# Substitutions in a minibinder against an AbiEi domain protein

The target was the AbiEi antitoxin C-terminal domain-containing protein from a Chloroflexota bacterium.

Target sequence: MEELRARPFTIAEAREAGLERWHLHDAGWRRIGPRTYAWARLDESPALRLGAAWLRLPAVAAFSGLTAAWLRGIDVEPCDPIEATVPKGFGIWARSGLAISRAALAGDDVVMRQTWRATSVPRTLVDLATRVNLTEAVALIDMAMHARLVDFAALNAYATLRVDRVGVANFRRAISHAEPGT

Starting binder: SDEEIQRQAEERAKRFLEERYQFNGEQGLYGDGPFSASSPEERQRRYDEDAPFLVERYKYYARLRAEERQQ

Structure prediction before any mutation:
């Protein structure tokens, strides 16, 4: 019961915790998305929205794109839409407020952050390099390096290891512009 | 203008750091990361270290975006 006050939860989780469905219409609780509720006194935040989205994602999913960037500590807008990736061929459909991509996810492209799966920093930056201009890609890399999430050696190693991945050429260009000494 | 770029960079850095300290420094379900602090005194010290760096980076990127629009 007390754990439900700290995080978003599903109707099924409420039932398991002993909350009746009619209790969820009480003033102490509020609906924050499809089949998803939270304690009425929890403030709106990216963390609340990501938690609610996680409850709607399959276990194989990982937060990705701008959402993963924010989760890692990069200064971007994380929540409109919330972005996640599932393996190719997985049969899930996009939902309101969620943008779901299907892509290959190597084992080292996904890491746990607390209880959530998200793409690794190098994979996140490569994925974003296909979607933003060069200036923005350089800014993302610089923010990740300031946050000590990655260094140039790790970025260059990833680009070399994944030479055939979509976005690596743009990513490599952004690395060269972000590197100090020019 | 450079004054406007400076002011916007300062506001952005403040908002980002305050949000991240709240996310990383409060109850543990979401909280570990590069911008964490366990006390108000540590939070202020971390802010004093991080904010100037972020401000200079935000100003740099604002100027680059302006230059790209001229191409």
């Amino acid at each position: 019961m007390e754990e439900l006050r700290a995080r978003p939860f599903t109707i099924a989780e409420a039932r398991e915790a002993g909350l009746e469905r009619w209790h969820l219409h009480d003033a102490g609780w509020r609906r924050i998305g499809p089949r998803t509720y939270a304690w009425a006194r929890l403030d709106e935040s990216p963390a609340l929205r990501l938690g609610a989205a996680w409850l709607r994602l399959p276990a194989v999913a990982a937060f990705s794109g701008l959402t993963a960037a924010w989760l890692r500590g990069i200064d971007v807008e994380p929540c409109d839409p919330i972005e996640a990736t599932v393996p190719k061929g997985f049969g899930i459909w996009a939902r309101s407020g969620l943008a779901i991509s299907r892509a290959a996810l190597a084992g080292d492209d996904v890491v746990m952050r607390q209880t959530w799966r998200a793409t690794s920093v190098p994979r996140t930056l490569v994925d974003l390099a296909t979607r933003v201009n060069l200036t923005e890609a350089v800014a993302l890399i610089d923010m990740a390096m300031h946050a000590r999430l990655v260094d140039f050696a790790a970025l260059n190693a990833y680009a070399t290891l994944r030479v055939d991945r979509v976005g690596v050429a743009n990513f490599r260009r952004a690395i060269s512009h972000a590197e100090p000494g020019t | 203008s450079d004054e406007e770029i400076q002011r916007q960079a300062e506001e952005r850095a403040k908002r980002f750091l305050e949000e991240r300290y709240q996310f990383n420094g409060e109850q543990g379900l979401y909280g570990d990361g590069p911008f964490s602090a366990s006390s108000p005194e540590e939070r202020q010290r971390r802010y004093d270290e991080d904010a100037p760096f972020l401000v200079e980076r935000y100003k740099y990127y604002a100027r680059l975006r302006a230059e790209e629009r001229q191409q």

All structures and binding effects described here were computed, and none was tested experimentally.

## 1. F16->N/E19->L/D50->N/E68->K

This mutant altered F16 and E19 in the binder's first helix, and D50 and E68 in its second. Their contacts were unknown, because the starting design could not be placed reliably on the target.

Compared with the start, the mutant was predicted to bind more weakly. It also lacked a reliable pose, so contacts could not explain the decline. The start remained the working design.

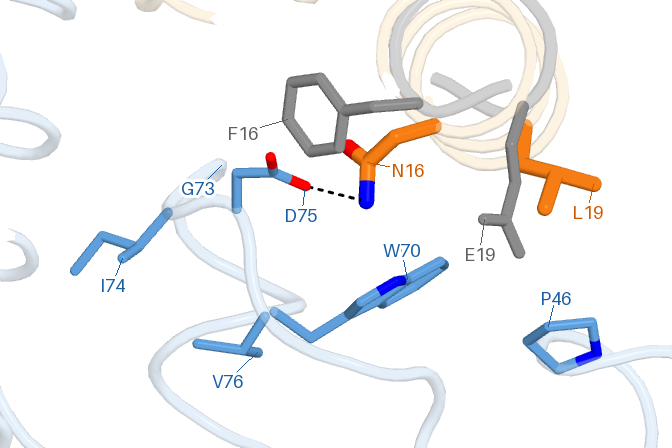
F16->N/E19->L near target P46, W70 and D75, with old side chains gray, new ones orange and target residues blue. These views use one predicted model apiece and draw its polar contacts as dashes; some don't hold up in repeat predictions, and the text doesn't count them.

## 2. F35->Y/R57->N

F35 lay in the binder's connecting loop and R57 in its second helix, neither with assignable contacts.

Once both were replaced, the binder was expected to grip more tightly, and this became the working design. A defined pose emerged, with Y35 against target A147 and N57 grazing target A139, D142 and M143. Neither substitution could be credited alone.

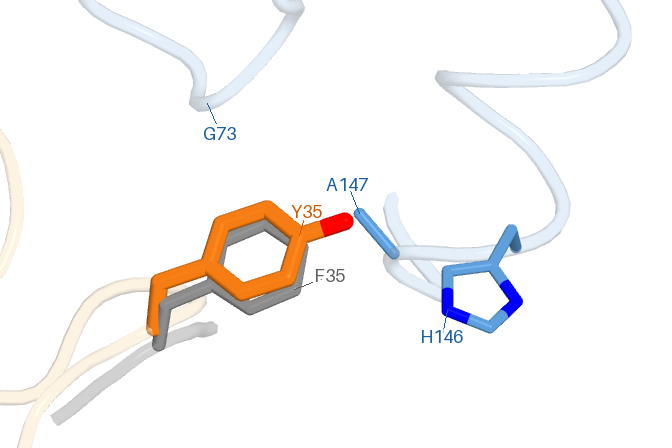
F35->Y beside target G73, H146 and A147.

## 3. F53->Q/R65->V

In the binder's second helix, F53 rested on target M143 and H146, while R65 formed a salt bridge with target E136.

Predicted binding was greatly weakened, and the mutant was dropped. Its pose became uncertain, perhaps because it gave up both aromatic packing and a charge pair along the same target helix.

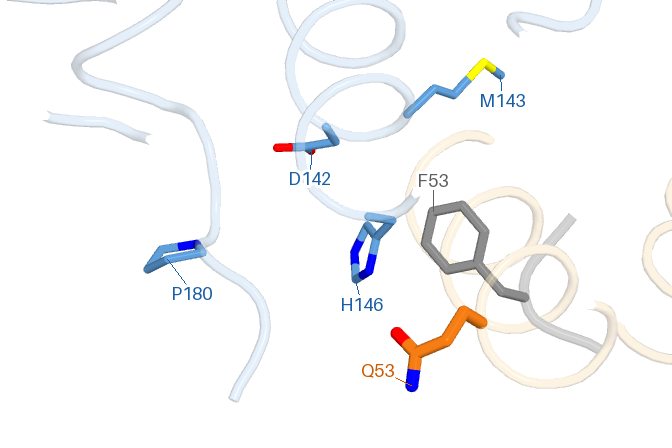
F53->Q beside target D142, M143 and H146.

## 4. G28->L/P34->Y

In the binder's loop, the G28 backbone hydrogen-bonded to target Q114, and P34 lay against target A147 and L149.

With these substitutions in place, modeled binding was much weaker, so the working design stood. No dependable pose remained. Glycine permits unusual backbone angles and proline restricts them, so replacing both with bulky residues may have reshaped the loop.

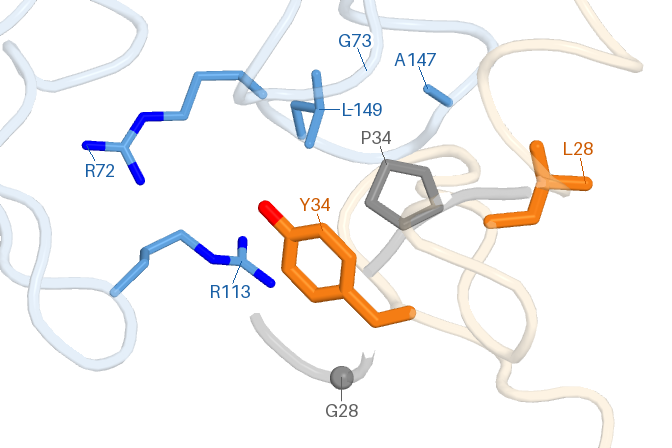
G28->L/P34->Y overlaid on the earlier pose, near target R113, A147 and L149.

## 5. D50->P/F53->T

On the binder's second helix, D50 only brushed target H146, whereas F53 packed against target M143 and H146.

The predicted effect was strongly unfavorable, and the pair was discarded. The mutant had no settled placement. Proline may have disrupted the helix, and the small threonine probably could not cover the surface a phenyl ring had.

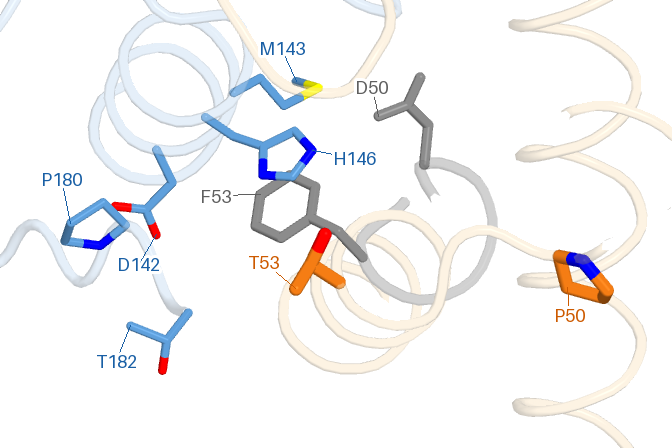
D50->P/F53->T overlaid on the earlier pose, near target M143 and H146.

## 6. R12->K/F16->K/Y30->D/F53->L

In the binder's first helix, R12 paired with target D75, and F16 nestled against target W70 and G73 to D75. Binder loop residue Y30 touched target W116, and binder F53 met target M143 and H146.

Against the working design, this mutant was computed to bind far more weakly and was set aside. Its pose was unresolved. Removing three contacting rings, two in exchange for charges, plausibly cost too much packing.

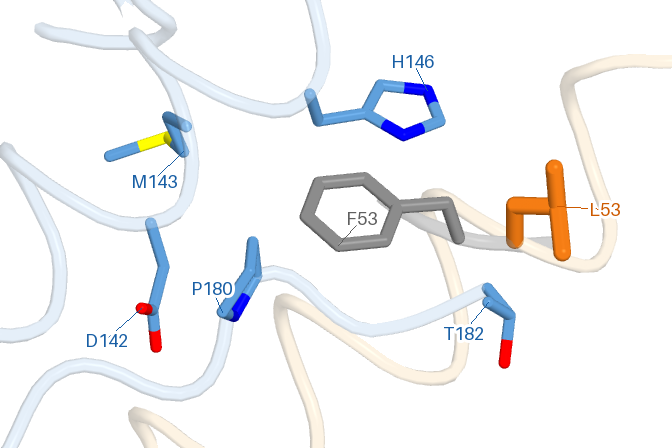
F53->L overlaid on the earlier pose, near target M143 and H146.

## 7. R12->K/F53->D

Binder R12 held target D75 by both side chain and backbone, while binder F53 covered target M143 and H146.

After these changes, the expected grip was far looser, and neither was kept. No clear pose was found. Lysine retained the charge but lacked arginine's hydrogen-bonding geometry, and aspartate may have been repelled by nearby target D142.

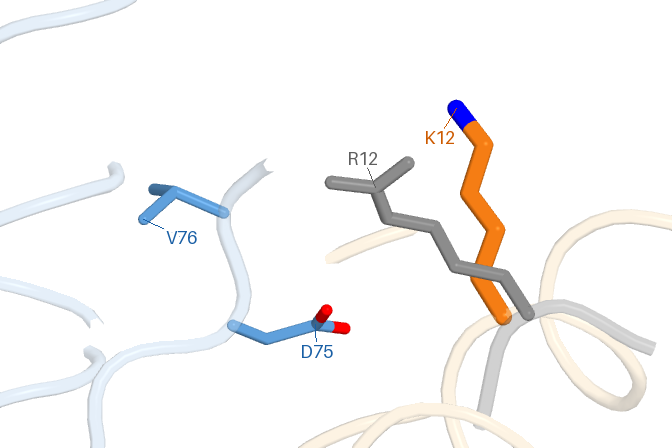
R12->K overlaid on the earlier pose, near target D75 and V76.

## 8. F16->L/Y35->L

Leucine replaced binder F16, which sat against target W70 and the following loop, and binder Y35, which touched target A147.

Modeled binding fell sharply, leaving the working design unchanged. The mutant could not be positioned with confidence. Since leucine is also hydrophobic, ring size or shape probably mattered at one or both sites.

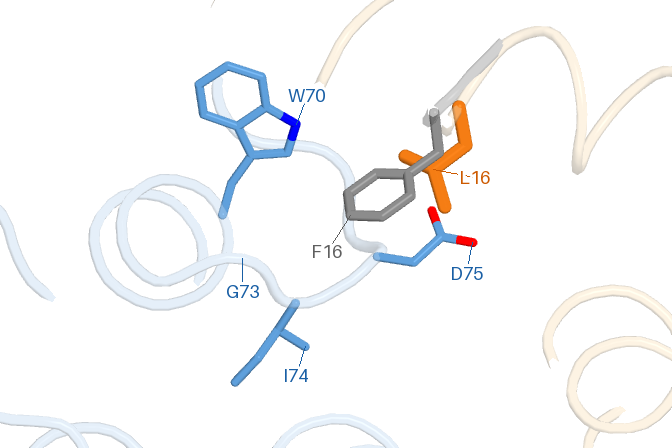
F16->L overlaid on the earlier pose, near target W70, I74 and D75.

## 9. Q27->M/N57->R

Q27, ending the binder's first helix, had no persistent partner. Binder N57, here returned to arginine, lightly touched target A139, D142 and M143.

With this pair, predicted binding was stronger, and both were carried forward. M27 packed against target Q114 and W116, while R57 formed a salt bridge with target D75 and leaned on target M143. The pose shifted, so binder Y58 gained a hydrogen bond to target D75 as binder R12 lost its salt bridge there. The added packing and new polar contacts may both have helped.

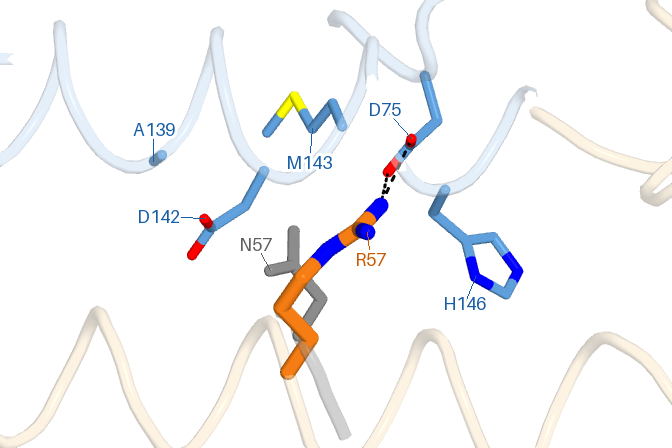
N57->R among target D75, D142 and M143.

## 10. E19->R/Y21->F/P34->I/D50->L

Binder E19 touched target P46 and paired with target R49, and binder P34 lay on target H146 and R148. Y21 and D50, one in each binder helix, made no lasting target contact.

The computed effect was strongly favorable, and the mutant became the working design. R19 formed a salt bridge with target E77, and I34 packed against target A147 and R148. Binder R12 regained its bridge to target D75, while binder R57 lost its own. Extra positive charge plausibly suited this acidic target loop, although no substitution was isolated. F21 and L50 had no steady target contacts to explain any contribution.

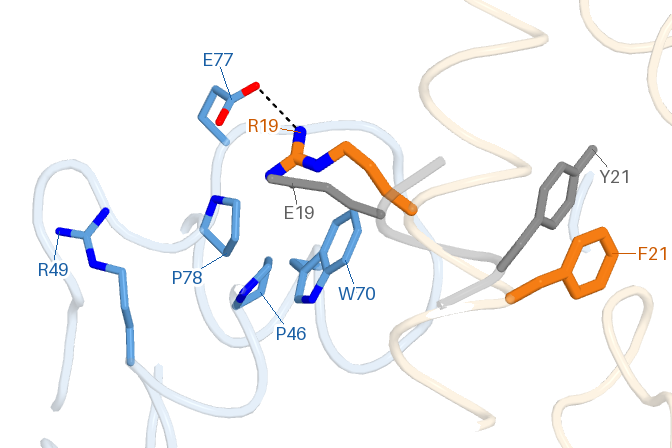
E19->R/Y21->F with target P46, R49 and E77.

## 11. R20->K/G25->A

In the binder's first helix, R20 hydrogen-bonded to the backbone of target W70 and L71, close to the like-charged target R113. Binder G25 had no regular partner.

Relative to the working design, predicted binding was weaker, and the mutant was not kept. K20 bonded to and packed against target W70 but missed target L71. Arginine's branched tip probably spanned the two carbonyls better, though an effect of A25 could not be excluded.

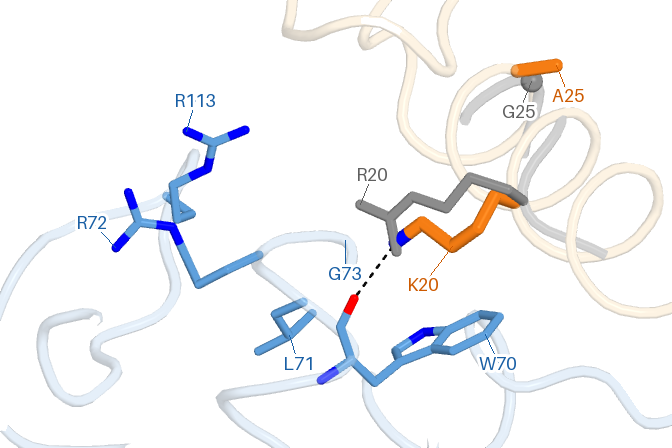
R20->K/G25->A with target W70, L71 and R113.

## 12. R19->H/Y35->L/Y58->E/Y60->A

Binder R19 paired with target E77, while binder Y35 and Y58 hydrogen-bonded to the target's G73 backbone and D75, respectively. Binder Y60 skimmed target V138, D142 and H177.

Once altered, the binder was expected to hold far more loosely, and the mutant was rejected. It had no trustworthy pose. Histidine is mostly neutral, leucine has no hydroxyl and glutamate could repel target D75, so several links to the acidic loop probably failed together.

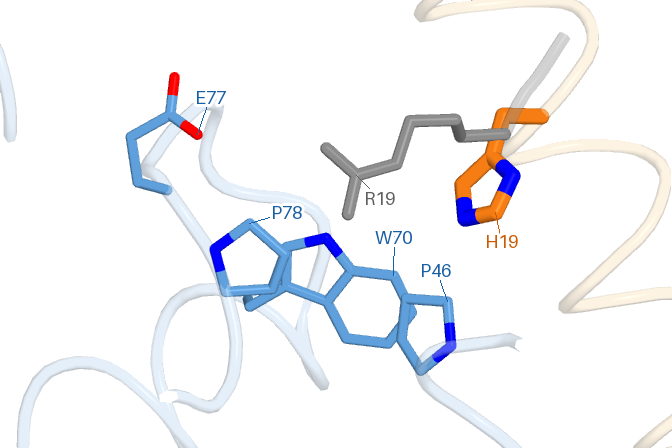
R19->H near target E77 and P78.

## 13. E26->Y/R65->A

E26, in the binder's first helix, hydrogen-bonded to target S45 and touched target A47. Binder R65 paired with target E136.

Computed binding was much reduced, so the working design was retained. Y26 still touched target A47 but bonded to the backbone of target A6, and A65 merely grazed target T135. These contacts apparently did not repay the lost hydrogen bond and salt bridge.

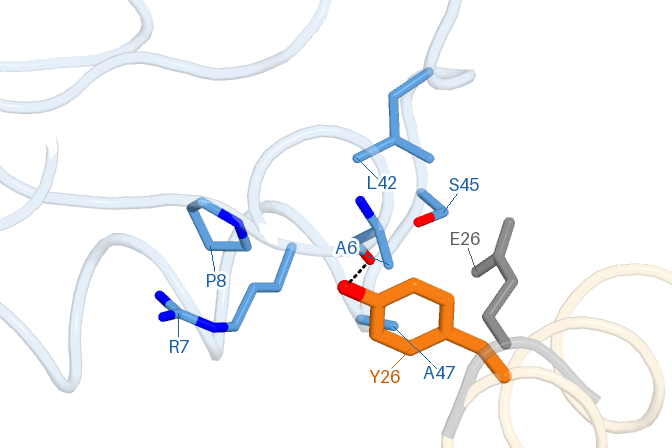
E26->Y with target A6, S45 and A47.

## 14. L29->F/R57->K

Binder loop residue L29 rested on target Q114. Binder R57 now paired with target D142 and lay against target H146.

With both replaced, predicted binding was far weaker, and the mutant was abandoned. F29 reached target L71, R113 and Q114, while K57 kept the salt bridge and bonded to the backbone of target E179. Those contacts did not explain the drop, but lost packing on target H146 and lost hydrogen bonds from binder R12 and R20 to the target backbone may have contributed.

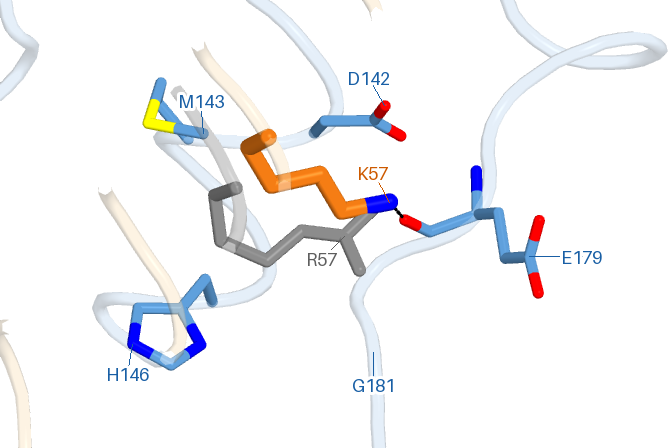
R57->K with target D142, H146 and E179.

## 15. E26->M/Y35->N

Binder E26 hydrogen-bonded to target S45, and binder Y35 packed against target G73 and bonded to its backbone.

The prediction was strongly unfavorable, and neither substitution was adopted. M26 scarcely reached target S45, N35 had no stable contact, and the pose moved, separating binder F16 from target W70. The original hydrogen bonds may have helped keep the binder aligned.

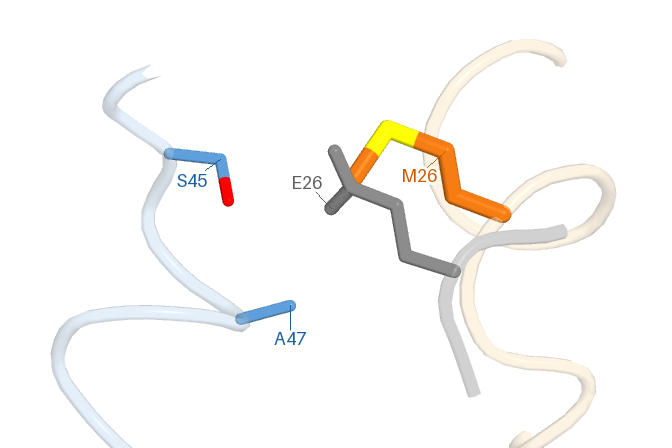
E26->M beside target S45 and A47.

## What the predictions favored

The best design was mutant 10, which differed from the start by E19->R/Y21->F/Q27->M/P34->I/F35->Y/D50->L. It had a confidently modeled interface and far stronger predicted binding than the start.

Final binder: SDEEIQRQAEERAKRFLERRFQFNGEMGLYGDGIYSASSPEERQRRYDELAPFLVERYKYYARLRAEERQQ

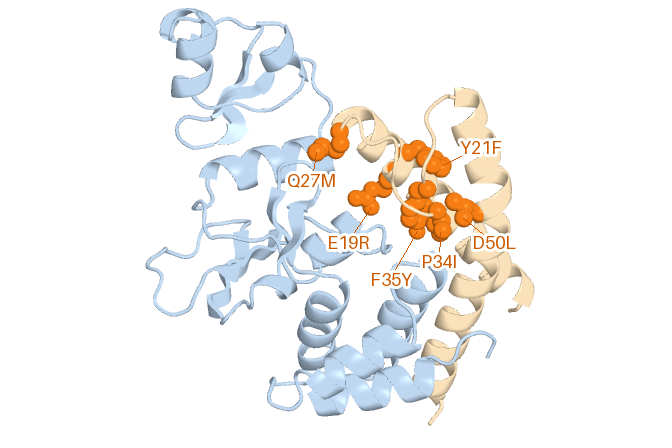
The final complex, with the target pale blue, the binder pale orange and side chains changed from the start as orange spheres.

The predictions favored arginines facing the target's acids: binder R12 at target D75, R15 and R19 at target E77, R57 at target D142, and R65 at target E136. They also favored aromatic packing, with binder F16 and F23 around target W70, and binder F53 and Y61 along the target helix spanning A139 to H146. Binder M27 and I34 added nonpolar contacts at target W116 and A147, while binder R20, E26, Y35 and Y58 supplied hydrogen bonds.

The models argued against removing the rings at binder positions 16, 35 and 53, exchanging interface arginines for lysine, and replacing binder E26 or R65. Every mutant combined substitutions, so these preferences for individual positions remained inferences.